# Shaping a nanobody against endodeoxyribonuclease RUS

How does a binder hold on to a surface where oily and charged side chains lie close together? Our site on endodeoxyribonuclease RUS mixes leucines with lysines and glutamates across strands, helices and loops. Covering a nonpolar group pays, but stripping water from a charge costs energy.

The target sequence: MAVLIEKPCKSVLLPYPNKDLNPNKRLNPHVKAKVFKAAKNEAYTLAEKAGLKGIQQRKLRLLFSPPDRRRRDLDNMHASMKAALDGIALAIGCDDSEFCPIIIDRAPPVKGGSVLVEFYE

The starting nanobody: QVQLQESGGGLVQPGGSLRLSCAASGFDSRYSFMYWVRQAPEKGLEWVSTIIGNGIGTYYKDSVKGRFTVSRDNAKNTLYLQMNSLKPEDAAQYYCATGYSAFDGDNEYRGQGTQVTVSS

Computed backbone of the complex, before any changes:
């Protein structure tokens, strides 16, 4: 049974990770660097708008709502979030290595997909 | 730019029902949350309920669970709060709000509110 926390302290809703961030995807290094930077900057901006600066919570839940019903590996879903988590950590003022535990969870598909990042005591 | 208009408030007896509506526009709904907060006289704002995206997640204050239902019509960009089994302690000015954090945040926007009165 996954730990279900009924009310997080803070949250931010992110776009579903760009498919080019999947670690199995083979890309030109310059293209991957640009996609990575864009995802990091977008997550940083959304985290700032969500008021995450200076929060002390480090327990996260990542709720993935994929854009379609294709099967997706949890390991790859989490790995694709590296850029976004770096951006969030930057906005908070911490290092993403401080995020522990990280709970990975799934929700039904939604148009365009999303990832809800929740922060708990 | 962000515009939120609440409606549906009124006077009901204890045990009665009301359905609040919030017409919303002027924001990017893909990465935002919509929620209801309320304020009784001489009290601060109290979070009531939150809905995420296209309704994939809903959250409720413990005291309203099982009595209130939050929902959203994406085609109309309208937020609803169905309030059943109303109690005197539910009487308050109810505000629809949106923002980038589900439960609080300095960047949230609120409408002007709609009054709910519960009296015997």
């Amino acid at each position: 049974m996954a730990v279900l926390i009924e009310k997080p302290c803070k949250s931010v809703l992110l776009p579903y990770p760009n498919k080019d961030l999947n670690p199995n995807k083979r890309l030109n290094p310059h293209v991957k660097a640009k996609v990575f930077k864009a995802a990091k900057n977008e997550a940083y901006t959304l985290a700032e708008k969500a008021g995450l600066k200076g929060i002390q919570q480090r327990k996260l839940r990542l709720l993935f709502s994929p854009p379609d019903r294709r099967r997706r590996d949890l390991d790859n879903m989490h790995a694709s979030m590296k850029a976004a988590l770096d951006g969030i950590a930057l906005a908070i003022g911490c290092d993403d290595s401080e995020f522990c535990p990280i709970i990975i969870d799934r929700a039904p598909p939604v148009k365009g997909g999303s990832v809800l990042v929740e922060f708990y005591e | 730019q962000v515009q939120l208009q609440e409606s549906g408030g009124g006077l009901v007896q204890p045990g009665g029902s009301l359905r609040l509506s919030c017409a919303a526009s002027g924001f990017d709904s893909r990465y935002s949350f919509m929620y209801w907060v309320r304020q009784a006289p001489e009290k601060g704002l109290e979070w009531v309920s939150t809905i995420i995206g296209n309704g994939i997640g809903t959250y409720y204050k413990d005291s309203v669970k099982g009595r209130f239902t939050v929902s959203r019509d994406n085609a109309k960009n309208t937020l609803y709060l169905q309030m059943n089994s109303l109690k005197p302690e539910d009487a308050a000015q109810y505000y629809c709000a949106t923002g980038y954090s589900a439960f609080d945040g300095d960047n949230e926007y609120r409408g002007q509110g709609t009054q709910v009165t519960v009296s015997s």

Nothing here is measured at the bench: structures and binding outcomes alike are computed. Residues are numbered sequentially along each chain, not by an antibody scheme. We compare each variant with the working design, meaning the best so far.

## Step 1: Positions 57 and 105

We begin with G57->F/G105->V, in CDR2 and CDR3, and predicted affinity rises. The starting nanobody cannot be placed reliably on the target, but now F57 rests against target I5, L63, A107 and L116, while V105 makes no lasting contact. Covering that nonpolar patch plausibly helps, though we cannot separate the two changes. Both enter the working design.

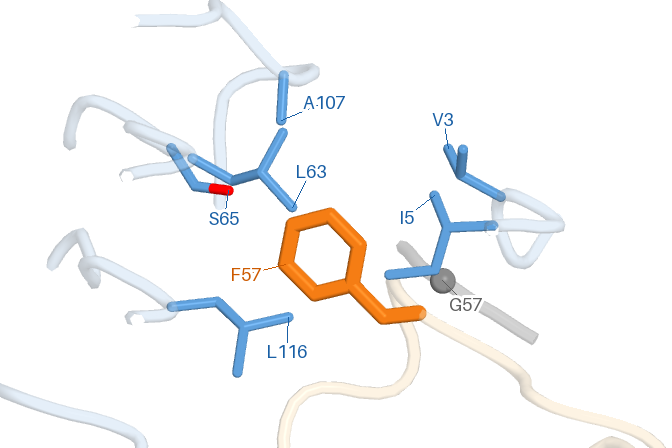
G57->F near target I5, L63, A107 and L116, with the old residue gray, the new one orange and target residues blue. Here and below, any dashes link polar atoms that lie close in one sampled model; the description keeps to bonds found in a majority of the models.

## Step 2: Positions 57 and 59

With F57->Y/Y59->N, both in CDR2, predicted affinity falls sharply. Binder Y59 lies along target I5 through P8 and hydrogen-bonds to target S11 and E118. Asparagine may be too short for that job, or the new hydroxyl at 57 may disturb its nonpolar surroundings. Without a dependable pose we cannot tell, and we keep neither.

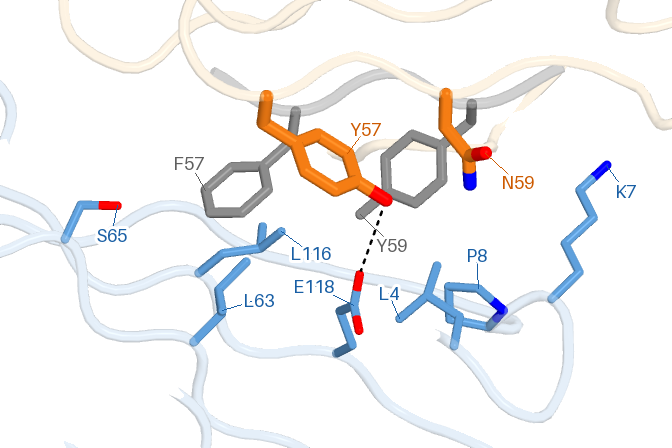
F57->Y/Y59->N with target K7, P8, L63, L116 and E118.

## Step 3: Position 100

Next comes Y100->P in CDR3, and predicted affinity falls. The tyrosine leans on the target's helical residues L46 and K49, whereas the variant's placement is uncertain. Proline removes the aromatic ring and constrains the backbone, and either could matter. Y100 stays.

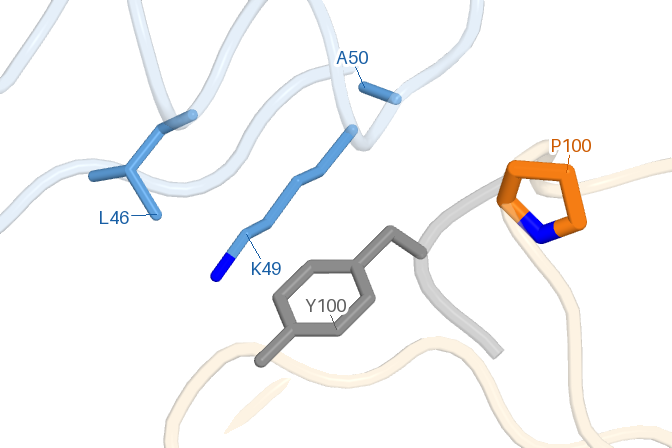
Y100->P beside target L46, K49 and A50.

## Step 4: Position 57

Predicted affinity falls with F57->W, so we keep phenylalanine. The variant has no reliable pose to inspect, but the larger indole may fit poorly where the phenyl ring meets target I5, L63, A107 and L116.

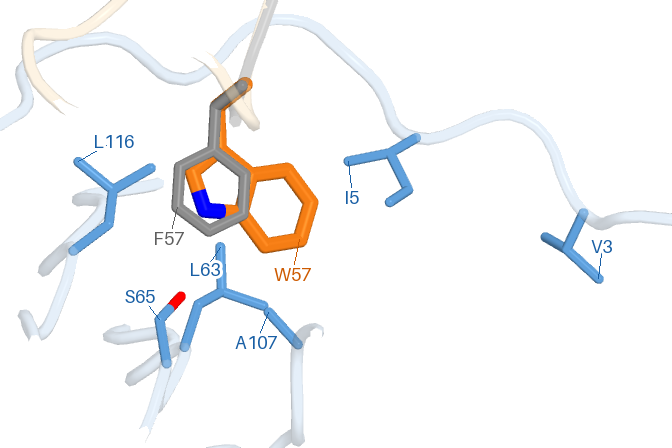
F57->W among target I5, L63, A107 and L116.

## Step 5: Position 56

I56->L in CDR2 leaves predicted affinity about level. Both isomers touch target P108 and V110, which may explain the tie, although a backbone hydrogen bond with target V3 drops out. The working design retains I56.

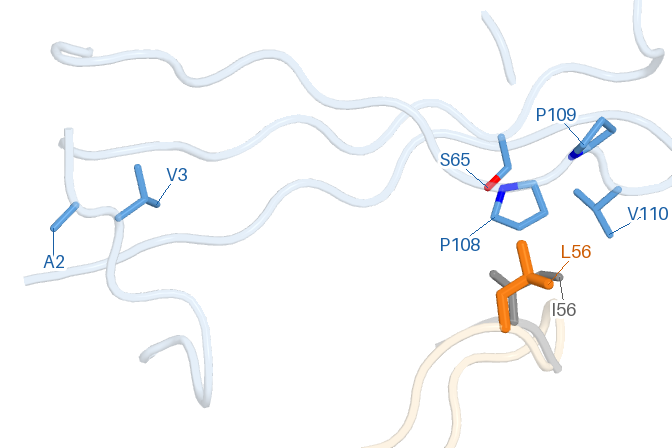
I56->L near target V3, P108 and V110.

## Step 6: Position 58

After T58->I, also in CDR2, predicted affinity holds steady. Threonine's side-chain hydrogen bond to the target V3 backbone goes, while isoleucine touches target A2 and extends the backbone pairing from target V3 to I5. Elsewhere, binder F103 picks up target C9, and binder Y31 loses target L13. Gains and losses seem to cancel, and T58 stays.

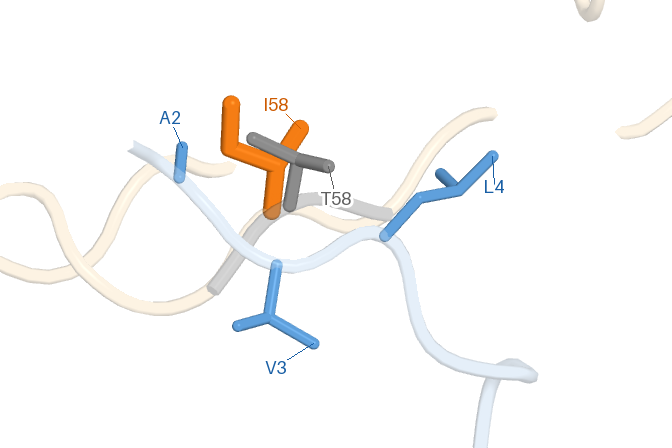
T58->I alongside target A2, V3 and L4.

## Step 7: Positions 30 and 59

Now take R30->I/Y59->N: predicted affinity falls steeply, and no clear pose emerges. Binder R30, in CDR1, only grazes target L13, whereas Y59 both packs and hydrogen-bonds. Suspicion rests on Y59->N, shared with step 2, though neither pair isolates it. We set both changes aside.

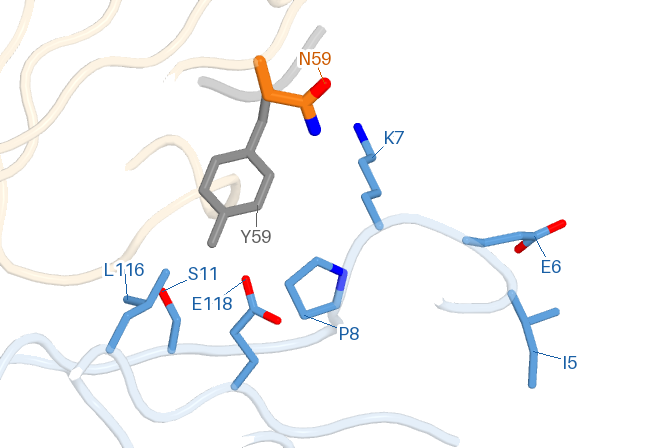
Y59->N near target I5, K7, P8, S11 and E118.

## Step 8: Position 59

With Y59->V alone, predicted affinity falls, so the tyrosine matters in its own right and stays. The variant's pose is unresolved, but valine has no hydroxyl for target S11 and E118, and probably covers less of the loop around target P8.

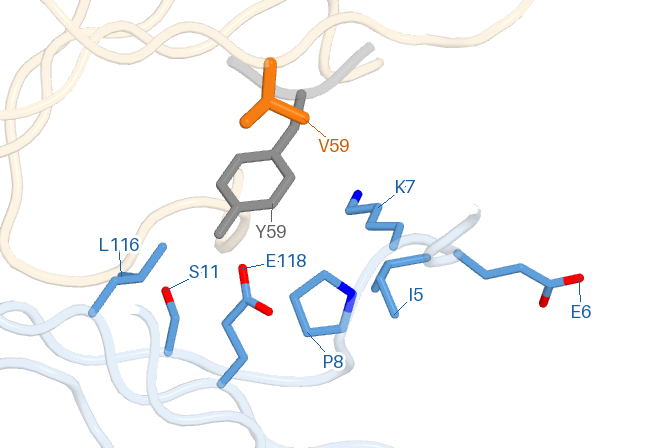
Y59->V with target P8, S11 and E118.

## Step 9: Position 103

Back in CDR3, F103->Q makes predicted affinity fall. The phenyl ring sits against target K7 and P8, and with glutamine the binder has no settled position. A flexible amide is presumably a poorer partner for proline's ring and lysine's hydrocarbon stem. We keep F103.

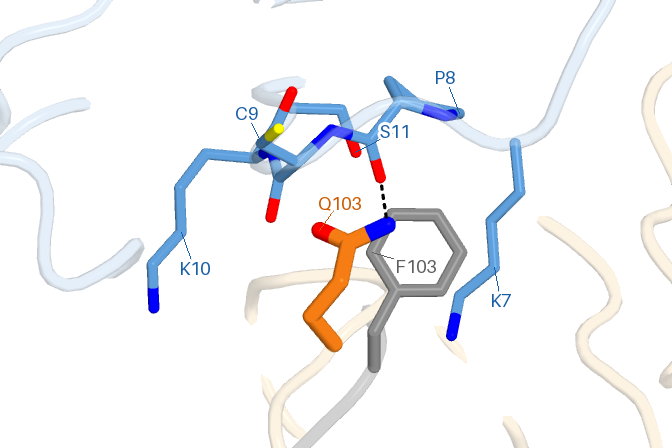
F103->Q beside target K7 through S11.

## Step 10: Position 55

Predicted affinity hardly moves with G55->V in CDR2. Glycine just brushes target A2, valine finds no consistent partner, and binder Y31 loses target L13. This position looks peripheral, and the change is not carried forward.

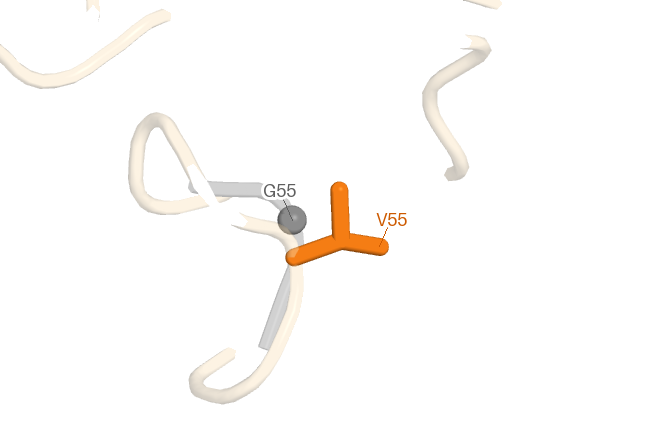
G55->V, with no target residue close enough to draw.

## Step 11: Position 59

For Y59->L, the fall in predicted affinity is large, and we keep tyrosine. Like valine, leucine yields no trustworthy pose and cannot supply the hydrogen bonds to target S11 and E118. Hydrophobicity alone appears insufficient, though the contacts do not explain why leucine fares worse than valine.

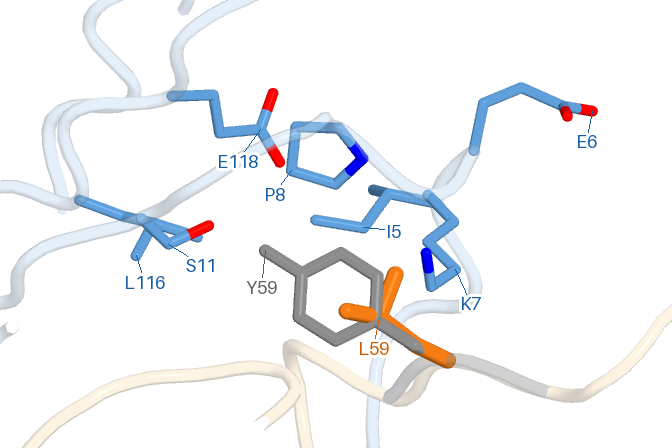
Y59->L, laid onto the earlier design's pose, near target P8, S11 and E118.

## Step 12: Position 100

Y100->E brings a steep fall in predicted affinity. You might expect glutamate to pair with target K49, but no dependable pose supports that. Losing the ring against target L46 and K49, and putting a charge beside that leucine, probably outweighs any attraction. Y100 remains.

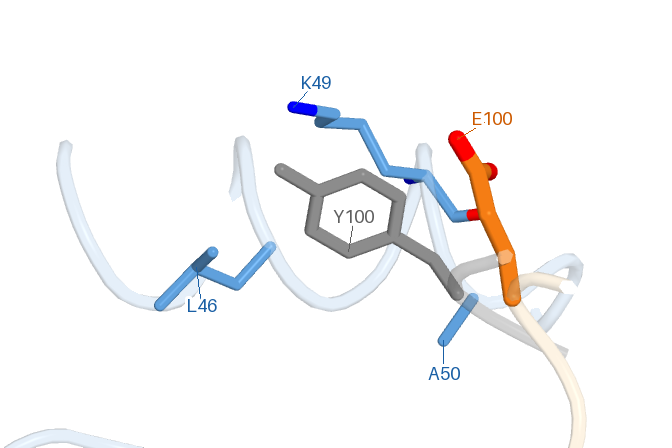
Y100->E near target L46, K49 and A50.

## Step 13: Position 31

In CDR1, Y31->M leaves predicted affinity essentially unchanged. Tyrosine contacts target L13, L14, P15 and L46, and methionine holds none of them. Its neighbours may compensate: binder S32 meets target L13, and binder R30 meets target L46, albeit near the like charge of target K49. We stay with Y31.

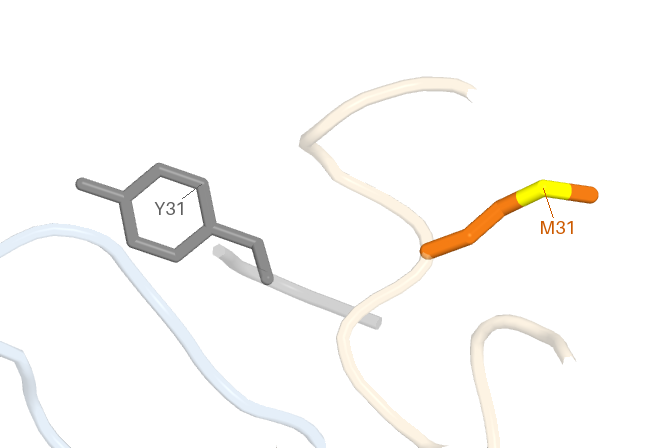
Y31->M, with the old binder laid onto the new pose and no target residue close enough to draw.

## Step 14: Position 57

With F57->R, predicted affinity rises. Arginine gives up target I5, L63 and A107 but keeps L116, forms a salt bridge with target E118 and hydrogen-bonds to the target E6 backbone. These polar partners, unavailable to a phenyl ring, apparently outweigh the nearby positive charge of target R61. Meanwhile binder F103 gains target C9, and binder Y31 loses target L13. R57 joins the working design.

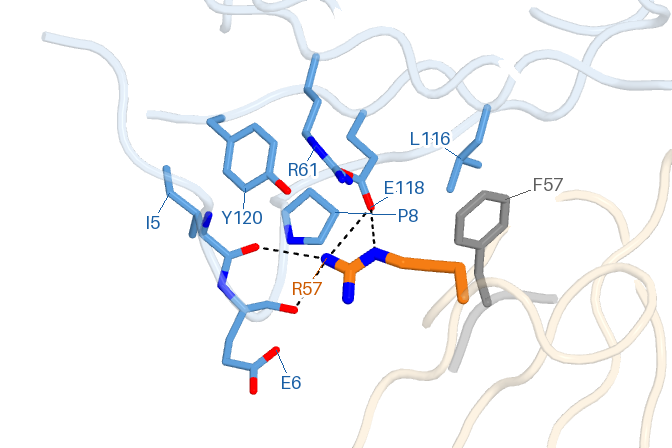
F57->R among target E6, R61, L116 and E118.

## Step 15: Position 100

Predicted affinity falls a long way with Y100->L, and the change is dropped. Leucine is nonpolar, yet the binder's placement becomes uncertain. Together with proline and glutamate, this suggests that target L46 and K49 favor a broad, flat ring.

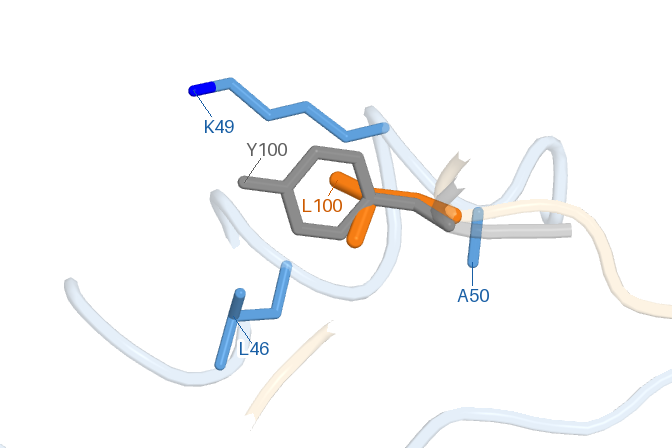
Y100->L beside target L46, K49 and A50.

## Step 16: Position 103

When we make F103->V, predicted affinity falls heavily. Phenylalanine spans target K7, P8 and C9, while the valine variant cannot be placed with confidence. Neither a polar nor a small nonpolar substitute serves, so the ring's size and shape probably count. F103 stays.

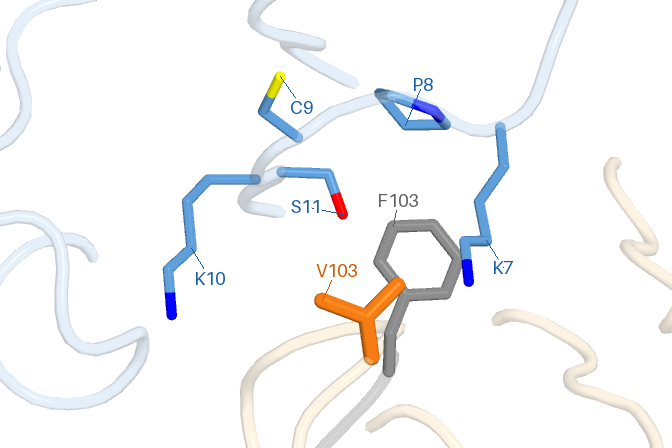
F103->V near target K7, P8 and C9.

## Step 17: Position 52

I52->T in CDR2 produces a large rise in predicted affinity. Threonine touches target L13 and L116, just as isoleucine does, but binder F33 now reaches target L13 and binder F103 reaches target K10. The smaller side chain may let the surfaces settle together, though the contacts only partly explain so big an effect. We carry T52 forward.

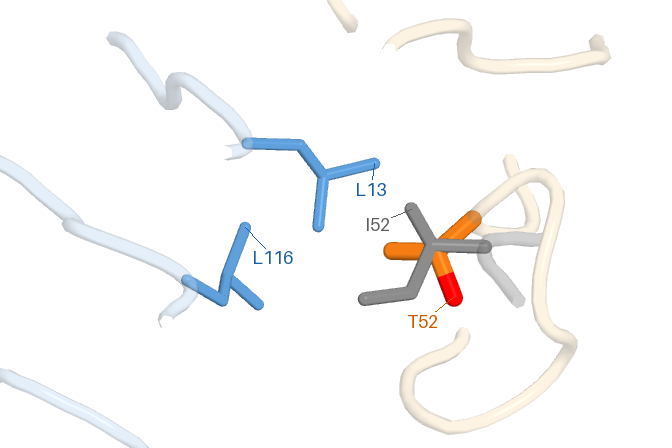
I52->T with target L13 and L116.

## Step 18: Position 107

With N107->P in CDR3, predicted affinity stays about where it is. Neither residue makes sustained contact with the target, which fits that indifference. The working design keeps N107.

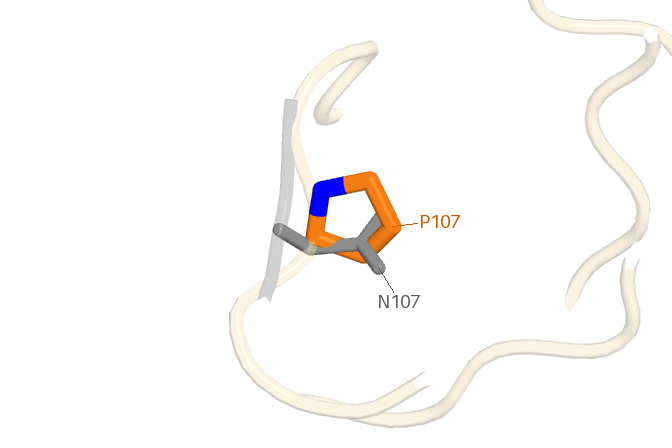
N107->P, with no target residue near enough to show.

## What this target asks of a binder

The best design in the series carries I52->T/G57->R/G105->V, and its predicted affinity stands far above the start's, with a confidently modelled interface.

Its sequence: QVQLQESGGGLVQPGGSLRLSCAASGFDSRYSFMYWVRQAPEKGLEWVSTITGNGIRTYYKDSVKGRFTVSRDNAKNTLYLQMNSLKPEDAAQYYCATGYSAFDVDNEYRGQGTQVTVSS

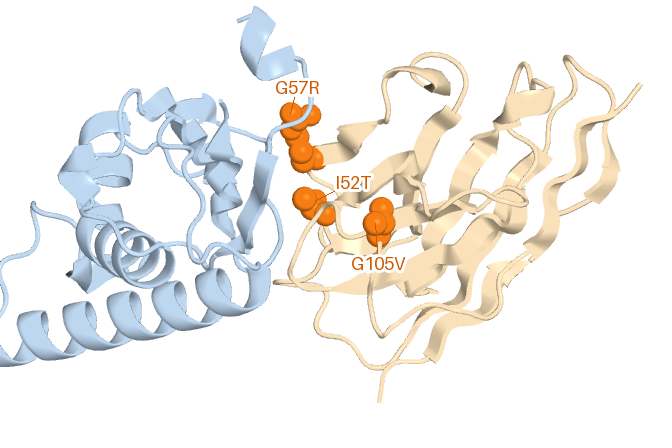
The whole final complex, with the target pale blue, the binder pale orange and side chains that differ from the start as orange spheres.

The predictions favor an interface carried by aromatic side chains. Binder Y59 packs against target P8 and hydrogen-bonds to S11 and E118, binder Y100 covers target L46 and K49, and binder F103 lies along target K7 through K10. In CDR2, they favor arginine at 57, pairing with target E118, and compact threonine at 52, against target L13 and L116.

Binder Y31, F33, W47 and S101 add packing, and binder N54 hydrogen-bonds to target S114. Of these, only Y31 is varied, and it tolerates methionine. Binder positions 55, 56, 58 and 107 likewise accept the changes tried without gain, while V105 is never tested alone.

What the predictions discourage is extra bulk in the form of tryptophan at 57 or isoleucine at 52 and, above all, trading the rings at 59, 100 and 103 for smaller side chains, whether polar or oily.